# Editing a nanobody against a Desulfonatronospira pyrophosphokinase

Our target was 2-amino-4-hydroxy-6-hydroxymethyldihydropteridine pyrophosphokinase from Desulfonatronospira.

The target sequence: MKYSDCSEFMQDIFISLGSNMGNPADNLERAAQLLTDLPGLSLVKKSSVYLTEPQGMKDQPWFANQVMWMRCGDSWQPLDLLAALKELEKNMGRIPGPRNGPRVIDLDILLFAGMEINEEGLILPHHGLGSRAFVLIPLLEIFPELVLPDGQVAARLLQGLEFRLEGHKIFQT

The starting nanobody, numbered sequentially along its chain: EVQLVESGGGLVQAGESLRLSCAASGSTFSNSIFGWYRQPPGKQREGVAAIQSNGLKNYAESVKGRFAISKANAKNTVYLQMNSLRPEDTAVYYCKVFLNGEYYWGQGTQVTVSS

Modelled complex:
């Protein structure tokens, strides 16, 4: 695998991507490209794209979900990344689709190094990380031995959730 | 039609400064992300600096502390102040904007830093 010999003190970042409007796969690919193009961020790995059964609203299309593992130096702070994600969401939400109107993308910071933050507007690790199969499954695909900053083992958290996985389709109960 | 026109490139000696400009036209840019990218000889294009609509700035580690991005919103013009230039900064520099889900690129301006 590629070894970065000039960035030994880089910070690991995990971002959840989700879309259920327009062409979801294209939306995820565009968002991933935009994130990778940001100066000072570099891509380590992307998970497979998972299709996730919608919760609550019976007539919504299935979600396409993906997790990205990125690295940054100290020029990025968690609030800077949050602002960048919000800007990308806003810009992508205005893209007219040929058949479906505006495209929708959800971008969430899951983890930012080993930081624990509990402030208005930003909670890290992400508040839903331990309770959402569509987050944990792709996250564990790319980082199977993940231990959260509070010592919880991510694989064990996933074992506690009710879901059914068929290939890359996640059915929620 | 969105257009980006770069200017300010040239030949300079190591240690000197240059200021690049990128004039944007053809749209409203209030919710846009502008960036400077460069392609060194024989290398892949790489990100240098970006500025978001809220003024947040980010830099590649190799230029942090030497380069500064700024934006004049009234002119829709983005600048890259490049100080303490090194031969390794030699590249074609491109302006880029992400707007309404699309990338738009300038044609690029050559910066050559001699020792």
């Amino acid at each position: 695998m590629k070894y970065s010999d000039c960035s030994e003190f880089m910070q690991d970042i995990f971002i959840s991507l989700g879309s259920n409007m327009g062409n979801p796969a294209d939306n995820l690919e565009r968002a991933a490209q935009l994130l990778t193009d940001l100066p000072g961020l570099s891509l380590v790995k992307k998970s497979s794209v998972y299709l996730t059964e919608p919760q609550g609203m019976k007539d919504q299309p299935w979600f396409a979900n993906q997790v990205m593992w990125m690295r940054c130096g100290d020029s990025w702070q968690p609030l800077d990344l949050l602002a960048a994600l919000k800007e990308l969401e806003k810009n992508m939400g205005r893209i007219p689709g040929p058949r479906n109107g505006p495209r929708v993308i959800d971008l969430d910071i899951l983890l930012f190094a080993g930081m624990e933050i509990n402030e208005e507007g930003l909670i890290l690790p992400h508040h839903g990380l331990g309770s959402r199969a569509f987050v944990l499954i792709p996250l564990l695909e790319i980082f199977p031995e993940l231990v959260l900053p509070d010592g919880q083992v991510a694989a064990r958290l996933l074992q506690g959730l009710e879901f059914r996985l068929e290939g890359h389709k996640i059915f929620q109960t | 039609e969105v257009q980006l026109v770069e200017s300010g490139g040239g030949l300079v000696q190591a240690g000197e400064s240059l200021r690049l400009s990128c004039a944007a036209s053809g749209s409203t840019f209030s919710n846009s992300i502008f960036g400077w990218y460069r392609q060194p000889p024989g290398k892949q294009r790489e990100g240098v600096a970006a500025i978001q609509s809220n003024g947040l700035k980010n830099y590649a580690e190799s230029v942090k502390g030497r380069f500064a991005i700024s934006k004049a919103n009234a002119k829709n013009t983005v600048y890259l102040q490049m100080n303490s230039l090194r031969p390794e900064d030699t590249a074609v520099y491109y302006c880029k904007v992400f707007l309404n889900g699309e990338y738009y690129w300038g044609q690029g301006t050559q910066v050559t830093v001699s020792s």

Please keep in mind that every structure and binding outcome here was computed rather than measured.

## 1. p.Asn31Arg, p.Asn54Met and p.Phe98Met

In the model, p.Asn31Arg, p.Asn54Met and p.Phe98Met appeared to leave the nanobody far worse at binding. In the parent, our starting design, Phe98 of CDR3 lay against the target's Leu34, Leu88, Asn91 and Met92, a largely hydrophobic patch. The binder's Asn31 contacted target Lys90 and Asn91, while its Asn54 only grazed Ala83. This candidate had no reliable bound arrangement, so I could not single out a culprit.

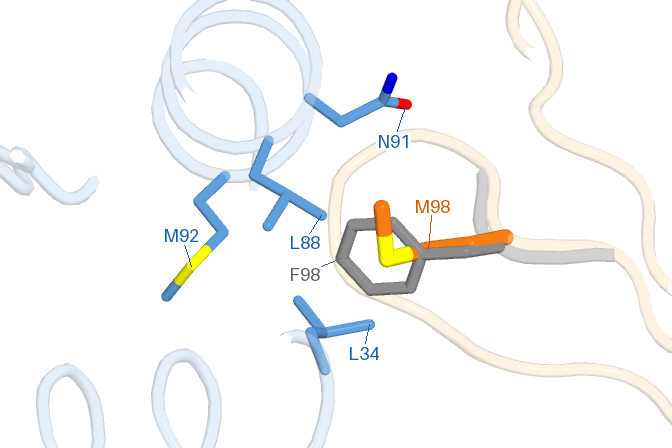
Here is p.Phe98Met on the parent's pose, old side chain gray and new orange, with target Leu34, Leu88, Asn91 and Met92 in blue. Dashes in these pictures mark polar contacts in a single prediction; the text follows the consensus of the predictions, so the two can differ.

## 2. p.Asn54Gly, p.Phe98Tyr and p.Tyr103Ser

When the binder took on p.Asn54Gly, p.Phe98Tyr and p.Tyr103Ser, its predicted engagement was greatly enhanced, and this candidate became the parent. In CDR2, Gly54 made a backbone hydrogen bond to target Glu87, perhaps helped by glycine's flexibility.

The other changes were losses. Tyr98 kept only Leu34 of the target's patch, and Ser103 gave up tyrosine's contacts with target Leu34 and Asp37. Binder Gln52 lost its hydrogen bond to the target's Ala84 backbone, and binder Lys64 its salt bridge to Asp74. The contacts therefore did not readily explain so large a gain.

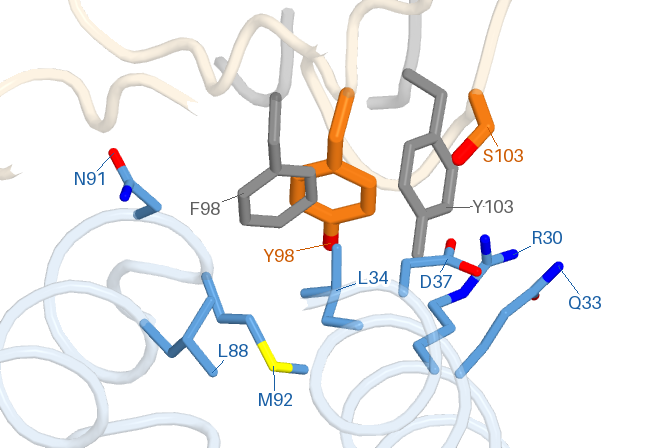
Here are p.Phe98Tyr and p.Tyr103Ser with target Arg30, Leu34, Asp37 and Asn91.

## 3. p.Ser53Asp, p.Leu56Phe and p.Tyr59Arg

Under p.Ser53Asp, p.Leu56Phe and p.Tyr59Arg, all in CDR2, the modelled interaction was strongly disfavoured. The parent's Ser53 sat near target Glu87, its Leu56 rested on Ala83 and Ala84, and its Tyr59 skimmed the target's loops. No convincing complex emerged. Aspartate may have repelled Glu87, or phenylalanine crowded the helix.

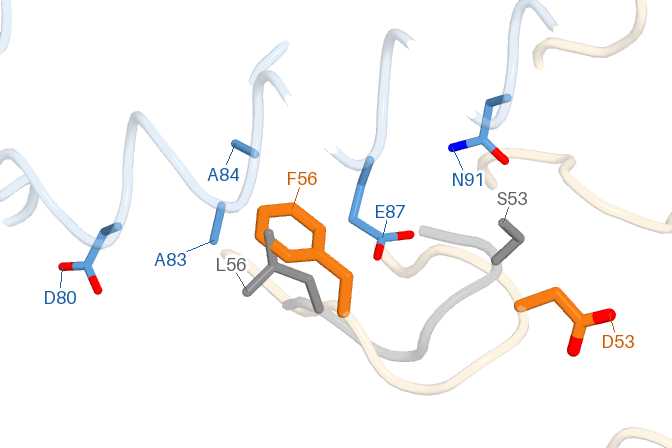
This overlay on the parent's pose shows p.Leu56Phe and p.Ser53Asp with target Asp80, Ala83, Ala84 and Glu87.

## 4. p.Gln52Ile

In simulations of the complex, p.Gln52Ile bound far less favourably than the parent. Gln52, in CDR2, had leaned on target Glu87, and with isoleucine the binder could not be placed with confidence. A branched hydrocarbon plausibly suited that charged neighbour less than a flexible amide did.

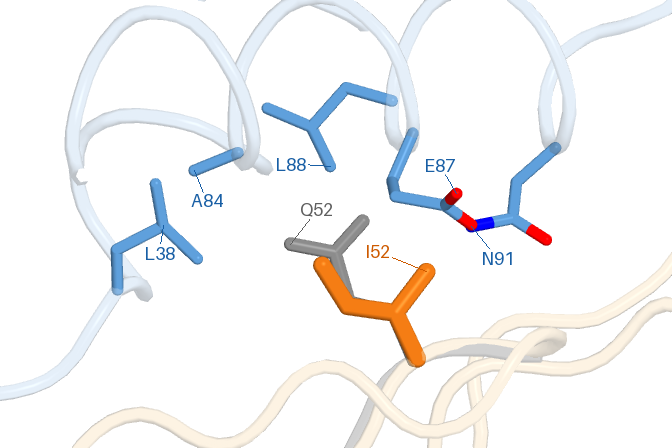
We see p.Gln52Ile on the parent's pose, with target Ala84, Glu87 and Leu88.

## 5. p.Asn58Phe

Next to the parent, p.Asn58Phe was predicted to bind much worse. Asn58, also in CDR2, had rested against Trp76 in a target loop. You might have expected two aromatic rings to pair well, yet no dependable complex appeared. Perhaps the ring did not fit, or the amide was missed.

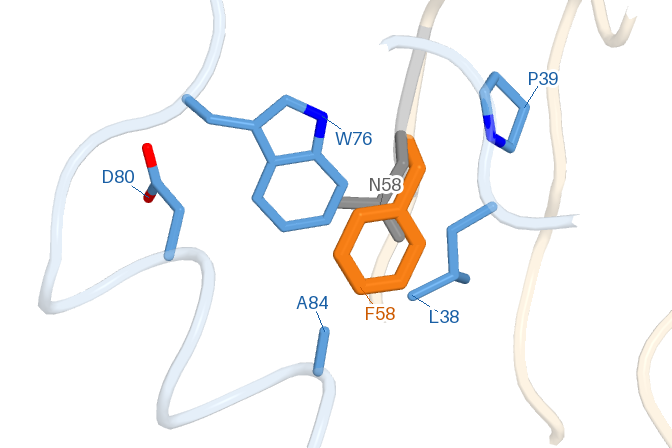
Target Pro39, Trp76 and Asp80 accompany p.Asn58Phe, drawn on the parent's pose.

## 6. p.Tyr98Trp

In the model, p.Tyr98Trp appeared to make a better binder, and it became the parent. Tyrosine had packed against target Leu34. Tryptophan kept that contact, reached Asp37, and hydrogen-bonded through its backbone to target Asn91, as the binder's Gly101 now did too. The benefit could have come from the broader ring or from a better-seated CDR3 backbone.

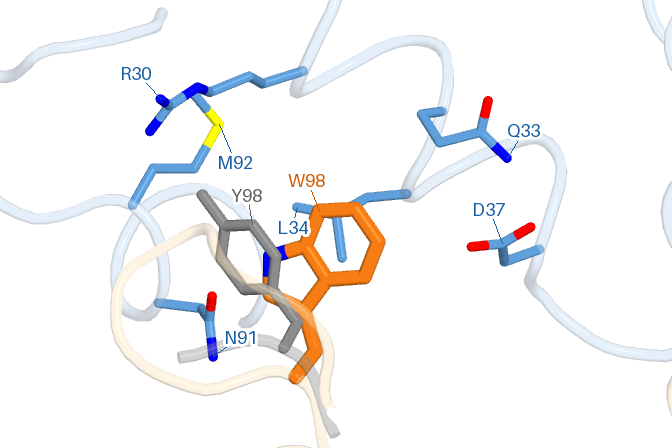
Here is p.Tyr98Trp with target Leu34, Asp37 and Asn91.

## 7. p.Asn58Phe, p.Tyr59Phe and p.Lys96Thr

Once the binder carried p.Asn58Phe, p.Tyr59Phe and p.Lys96Thr, its expected engagement was severely impaired, and its position became uncertain. Threonine could not replace the salt bridge from CDR3's Lys96 to target Asp37, whereas binder Tyr59 had little contact to lose. But p.Asn58Phe, beside target Trp76, had already hurt alone and might have sufficed.

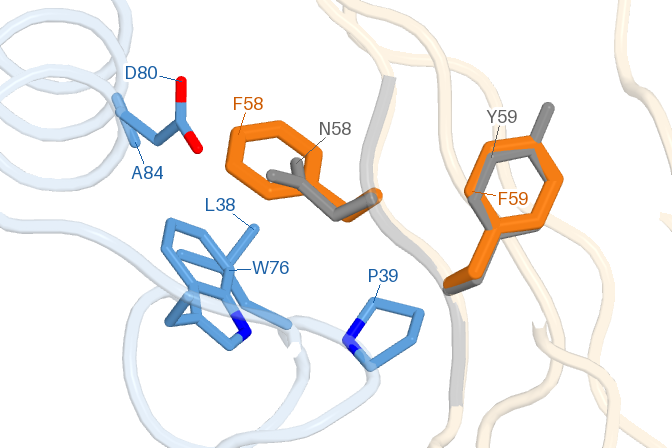
The parent's pose frames p.Asn58Phe and p.Tyr59Phe with target Pro39, Trp76 and Asp80.

## 8. p.Asn58Gly

With p.Asn58Gly, the computed interaction was heavily disfavoured. Glycine left no side chain to meet target Trp76, and no clear binding mode remained. Since shrinking this residue hurt as enlarging it had, crowding alone seemed an insufficient explanation.

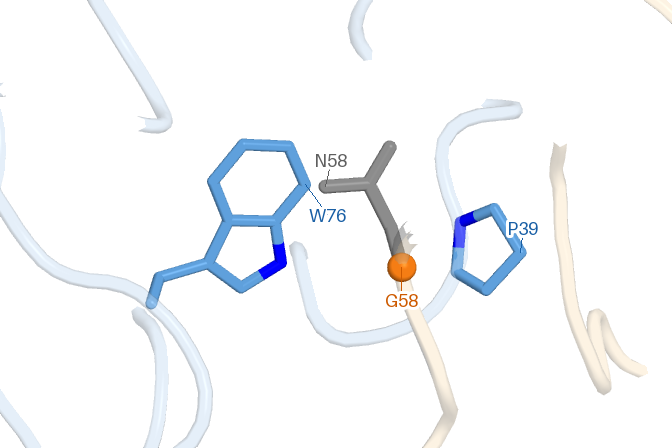
We see p.Asn58Gly on the parent's pose, with target Pro39 and Trp76.

## 9. p.Gln52Leu, p.Asn58Glu and p.Trp98Tyr

In simulations, the candidate with p.Gln52Leu, p.Asn58Glu and p.Trp98Tyr bound much less favourably than the parent. It replaced the amides lying against target Ala84, Glu87 and Trp76, and reversed the helpful tryptophan edit beside target Leu34. Any of these could have contributed, and the new contacts were too uncertain to read.

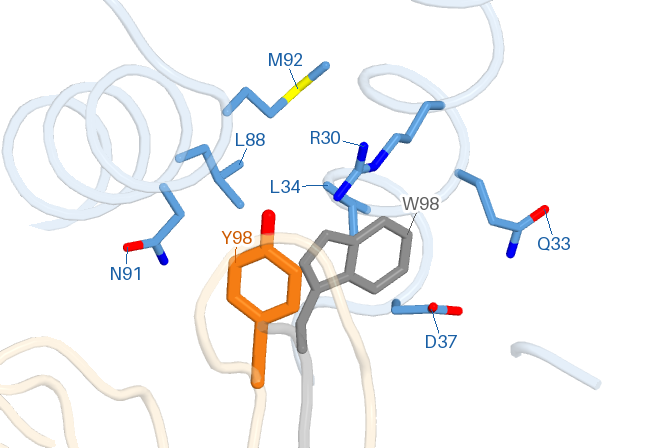
Here is p.Trp98Tyr with target Leu34, Asp37 and Asn91.

## 10. p.Ile33Asn, p.Ser53His and p.Gly54His

Compared with the parent, p.Ile33Asn, p.Ser53His and p.Gly54His gave far worse predicted binding. The parent's Ser53 hydrogen-bonded to target Glu87, with Gly54 close by, while Ile33 of CDR1 brushed target Leu88 and Asn91. The candidate found no trustworthy placement, possibly because two histidines overfilled a turn built from small residues.

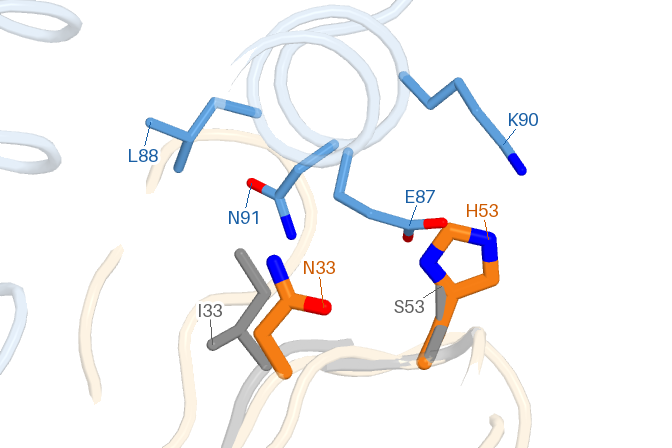
This overlay on the parent's pose shows p.Ser53His and p.Ile33Asn with target Glu87, Leu88 and Asn91.

## 11. p.Ile33Val

In the model, p.Ile33Val appeared to leave the nanobody much worse at binding. Removing just one carbon cost it a well-defined complex. The faint contacts of binder Ile33 with target Leu88 and Asn91 did not explain that.

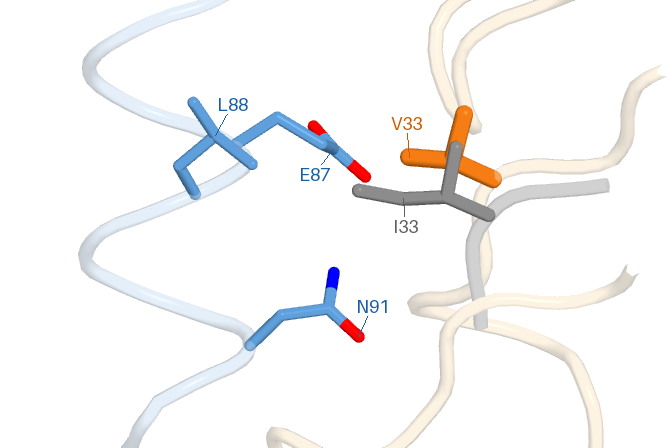
Target Glu87, Leu88 and Asn91 appear alongside p.Ile33Val.

## 12. p.Asn58Leu

When the binder took on p.Asn58Leu, its predicted engagement fell sharply. Leucine roughly matched asparagine in size, yet gave no credible complex. I inferred that the position facing target Trp76 depended on the amide's polarity or exact shape.

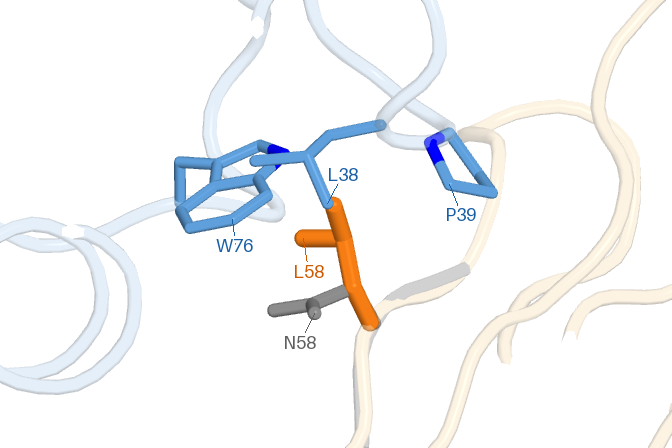
Here is p.Asn58Leu on the parent's pose, with target Leu38, Pro39 and Trp76.

## 13. p.Ser53Asn, p.Leu99Phe and p.Glu102Thr

Under p.Ser53Asn, p.Leu99Phe and p.Glu102Thr, the modelled interaction was strongly disfavoured. Asn53 only grazed target Glu87, where serine had made a hydrogen bond. In CDR3, Thr102 lost glutamate's salt bridge to target Arg30, and Phe99 found no lasting contact where leucine had brushed Asn91. Binder Leu56 also came off target Asp80. The lost polar links offered a plausible cause, though neither was tested alone.

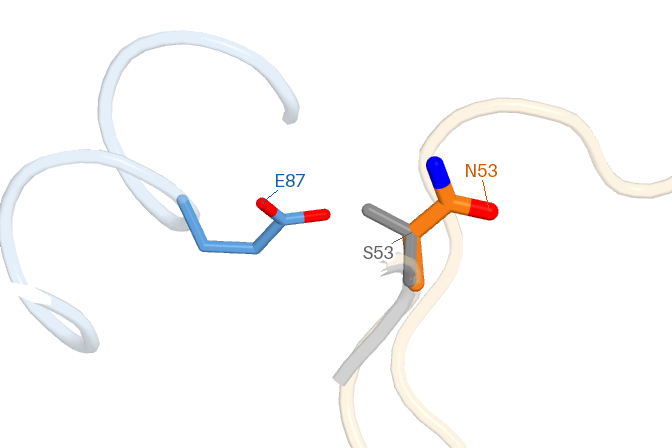
We see p.Ser53Asn with target Glu87.

## 14. p.Ile33Ala

Simulated with the target, p.Ile33Ala bound far less favourably than the parent. Like valine, alanine shortened a side chain that scarcely reached target Leu88 and Asn91, and left the complex unresolved. Perhaps Ile33 mattered by supporting the binder's own loops.

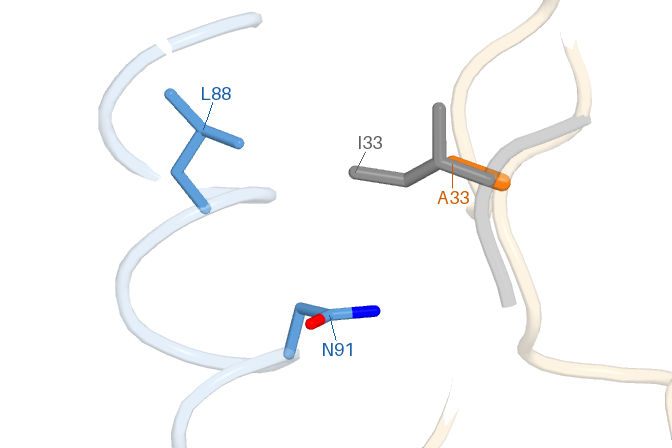
Target Leu88 and Asn91 accompany p.Ile33Ala, drawn on the parent's pose.

## 15. p.Ser53Arg

Next to the parent, p.Ser53Arg was computed to bind far worse. Arginine might have turned serine's hydrogen bond with target Glu87 into a salt bridge, but no reliable arrangement emerged. A compact hydroxyl apparently suited this spot better than a long, positively charged chain.

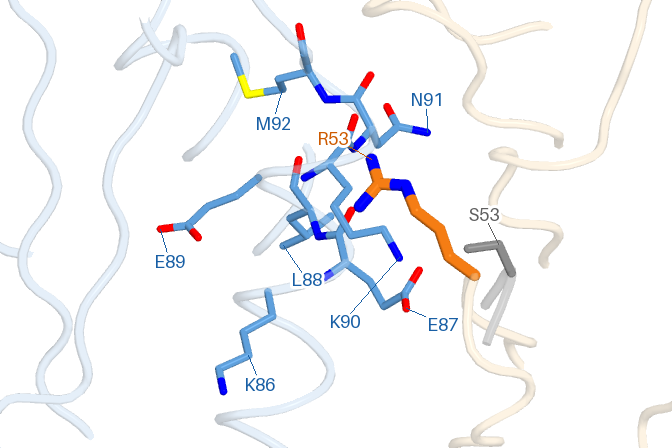
The parent's pose frames p.Ser53Arg with target Lys86, Glu87 and Lys90.

## 16. p.Asn31Ser, p.Ala50Gly and p.Asn58His

In the model, p.Asn31Ser, p.Ala50Gly and p.Asn58His appeared to weaken binding greatly. The parent's Asn31 backbone had bonded to target Asn91, while its Ala50 and Asn58 had met target Pro39 and Trp76. The candidate's contacts were unclear, but losing alanine's methyl group and the sensitive Asn58 could both have counted.

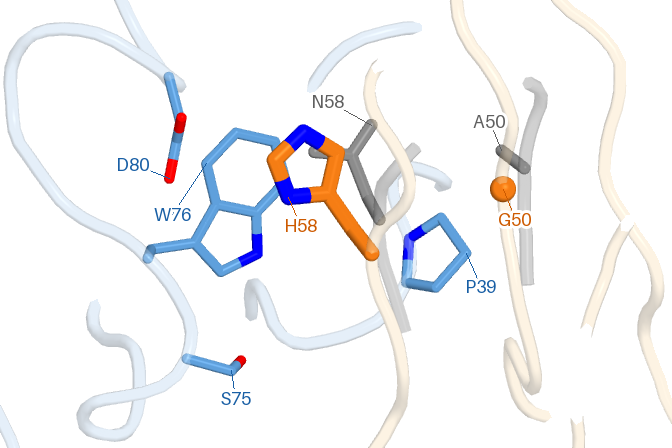
Here are p.Asn58His and p.Ala50Gly with target Pro39, Ser75 and Trp76.

## 17. p.Gly54Phe

With p.Gly54Phe in the binder, expected engagement was badly impaired. Gly54 had lightly touched target Glu87, and phenylalanine left the binding geometry in doubt. The CDR2 turn may have lacked room for a ring, or benefited from glycine's backbone freedom.

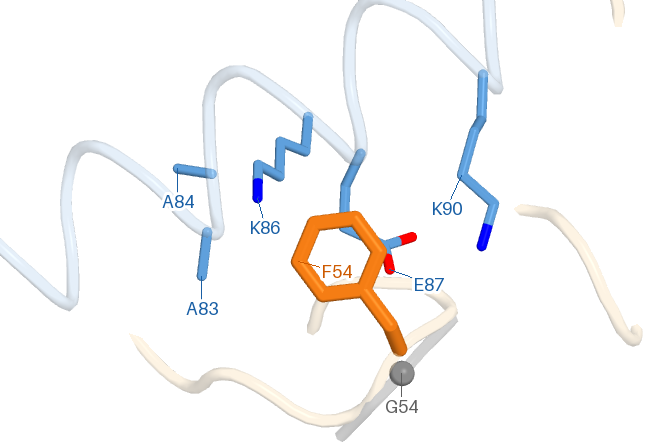
We see p.Gly54Phe on the parent's pose, with target Ala83, Lys86 and Glu87.

## 18. p.Trp98Leu

Under p.Trp98Leu, the predicted interaction was favoured, and the edit was kept. Leucine gave up target Asp37, retained the Leu34 contact and the backbone bond to Asn91, and added packing against Asn91. The backbones of binder Tyr59 and Asn100 gained hydrogen bonds to target Ser75 and Asn91, respectively. Target Arg30 traded its salt bridge with binder Glu102 for a hydrogen bond with Ser103. Because tryptophan had beaten tyrosine and leucine now beat tryptophan, the seating of the loop seemed more important than side-chain size.

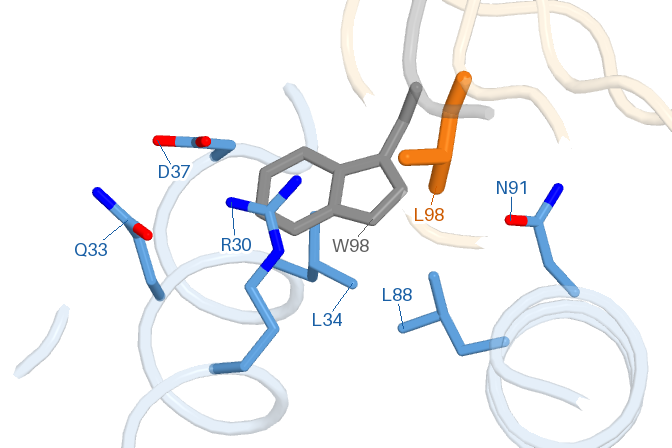
Here is p.Trp98Leu with target Arg30, Leu34, Asp37 and Asn91.

## What this target wanted

That candidate was the best overall. Carrying p.Asn54Gly, p.Phe98Leu and p.Tyr103Ser, it was predicted to bind far better than the start, with a confidently modelled interface.

Its sequence: EVQLVESGGGLVQAGESLRLSCAASGSTFSNSIFGWYRQPPGKQREGVAAIQSGGLKNYAESVKGRFAISKANAKNTVYLQMNSLRPEDTAVYYCKVLLNGESYWGQGTQVTVSS

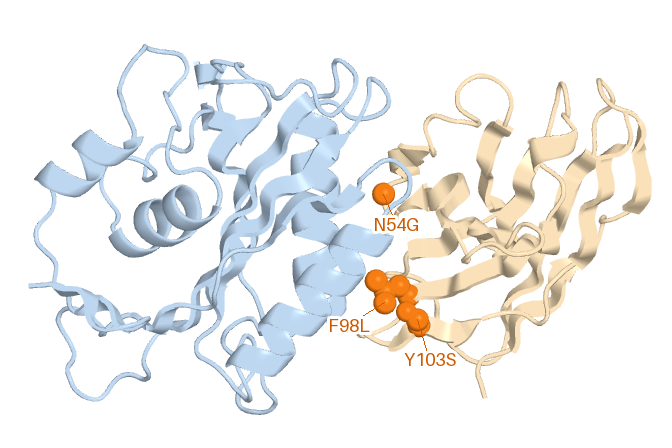
The whole final complex shows the target in pale blue and the binder in pale orange, with side chains that differ from the start as orange spheres.

So what should you take home? In CDR3, the predictions favoured leucine at 98 against target Leu34 and Asn91, ahead of tryptophan and then tyrosine. Target Asn91 served as a hub for backbone hydrogen bonds from binder positions 31, 98, 100 and 101. Nearby, the binder's positive Lys96 and framework Tyr37 held target Asp37, and its Ser103 met Arg30, although no single edit tested those pairings.

In CDR2, the predictions favoured glutamine at 52, a small hydroxyl at 53 and glycine at 54 around target Glu87, with asparagine at 58 against target Trp76. They argued against bulk at binder positions 53 and 54, branched hydrocarbons at 52, every replacement tried for Asn58, and even a modest trimming of Ile33 in CDR1.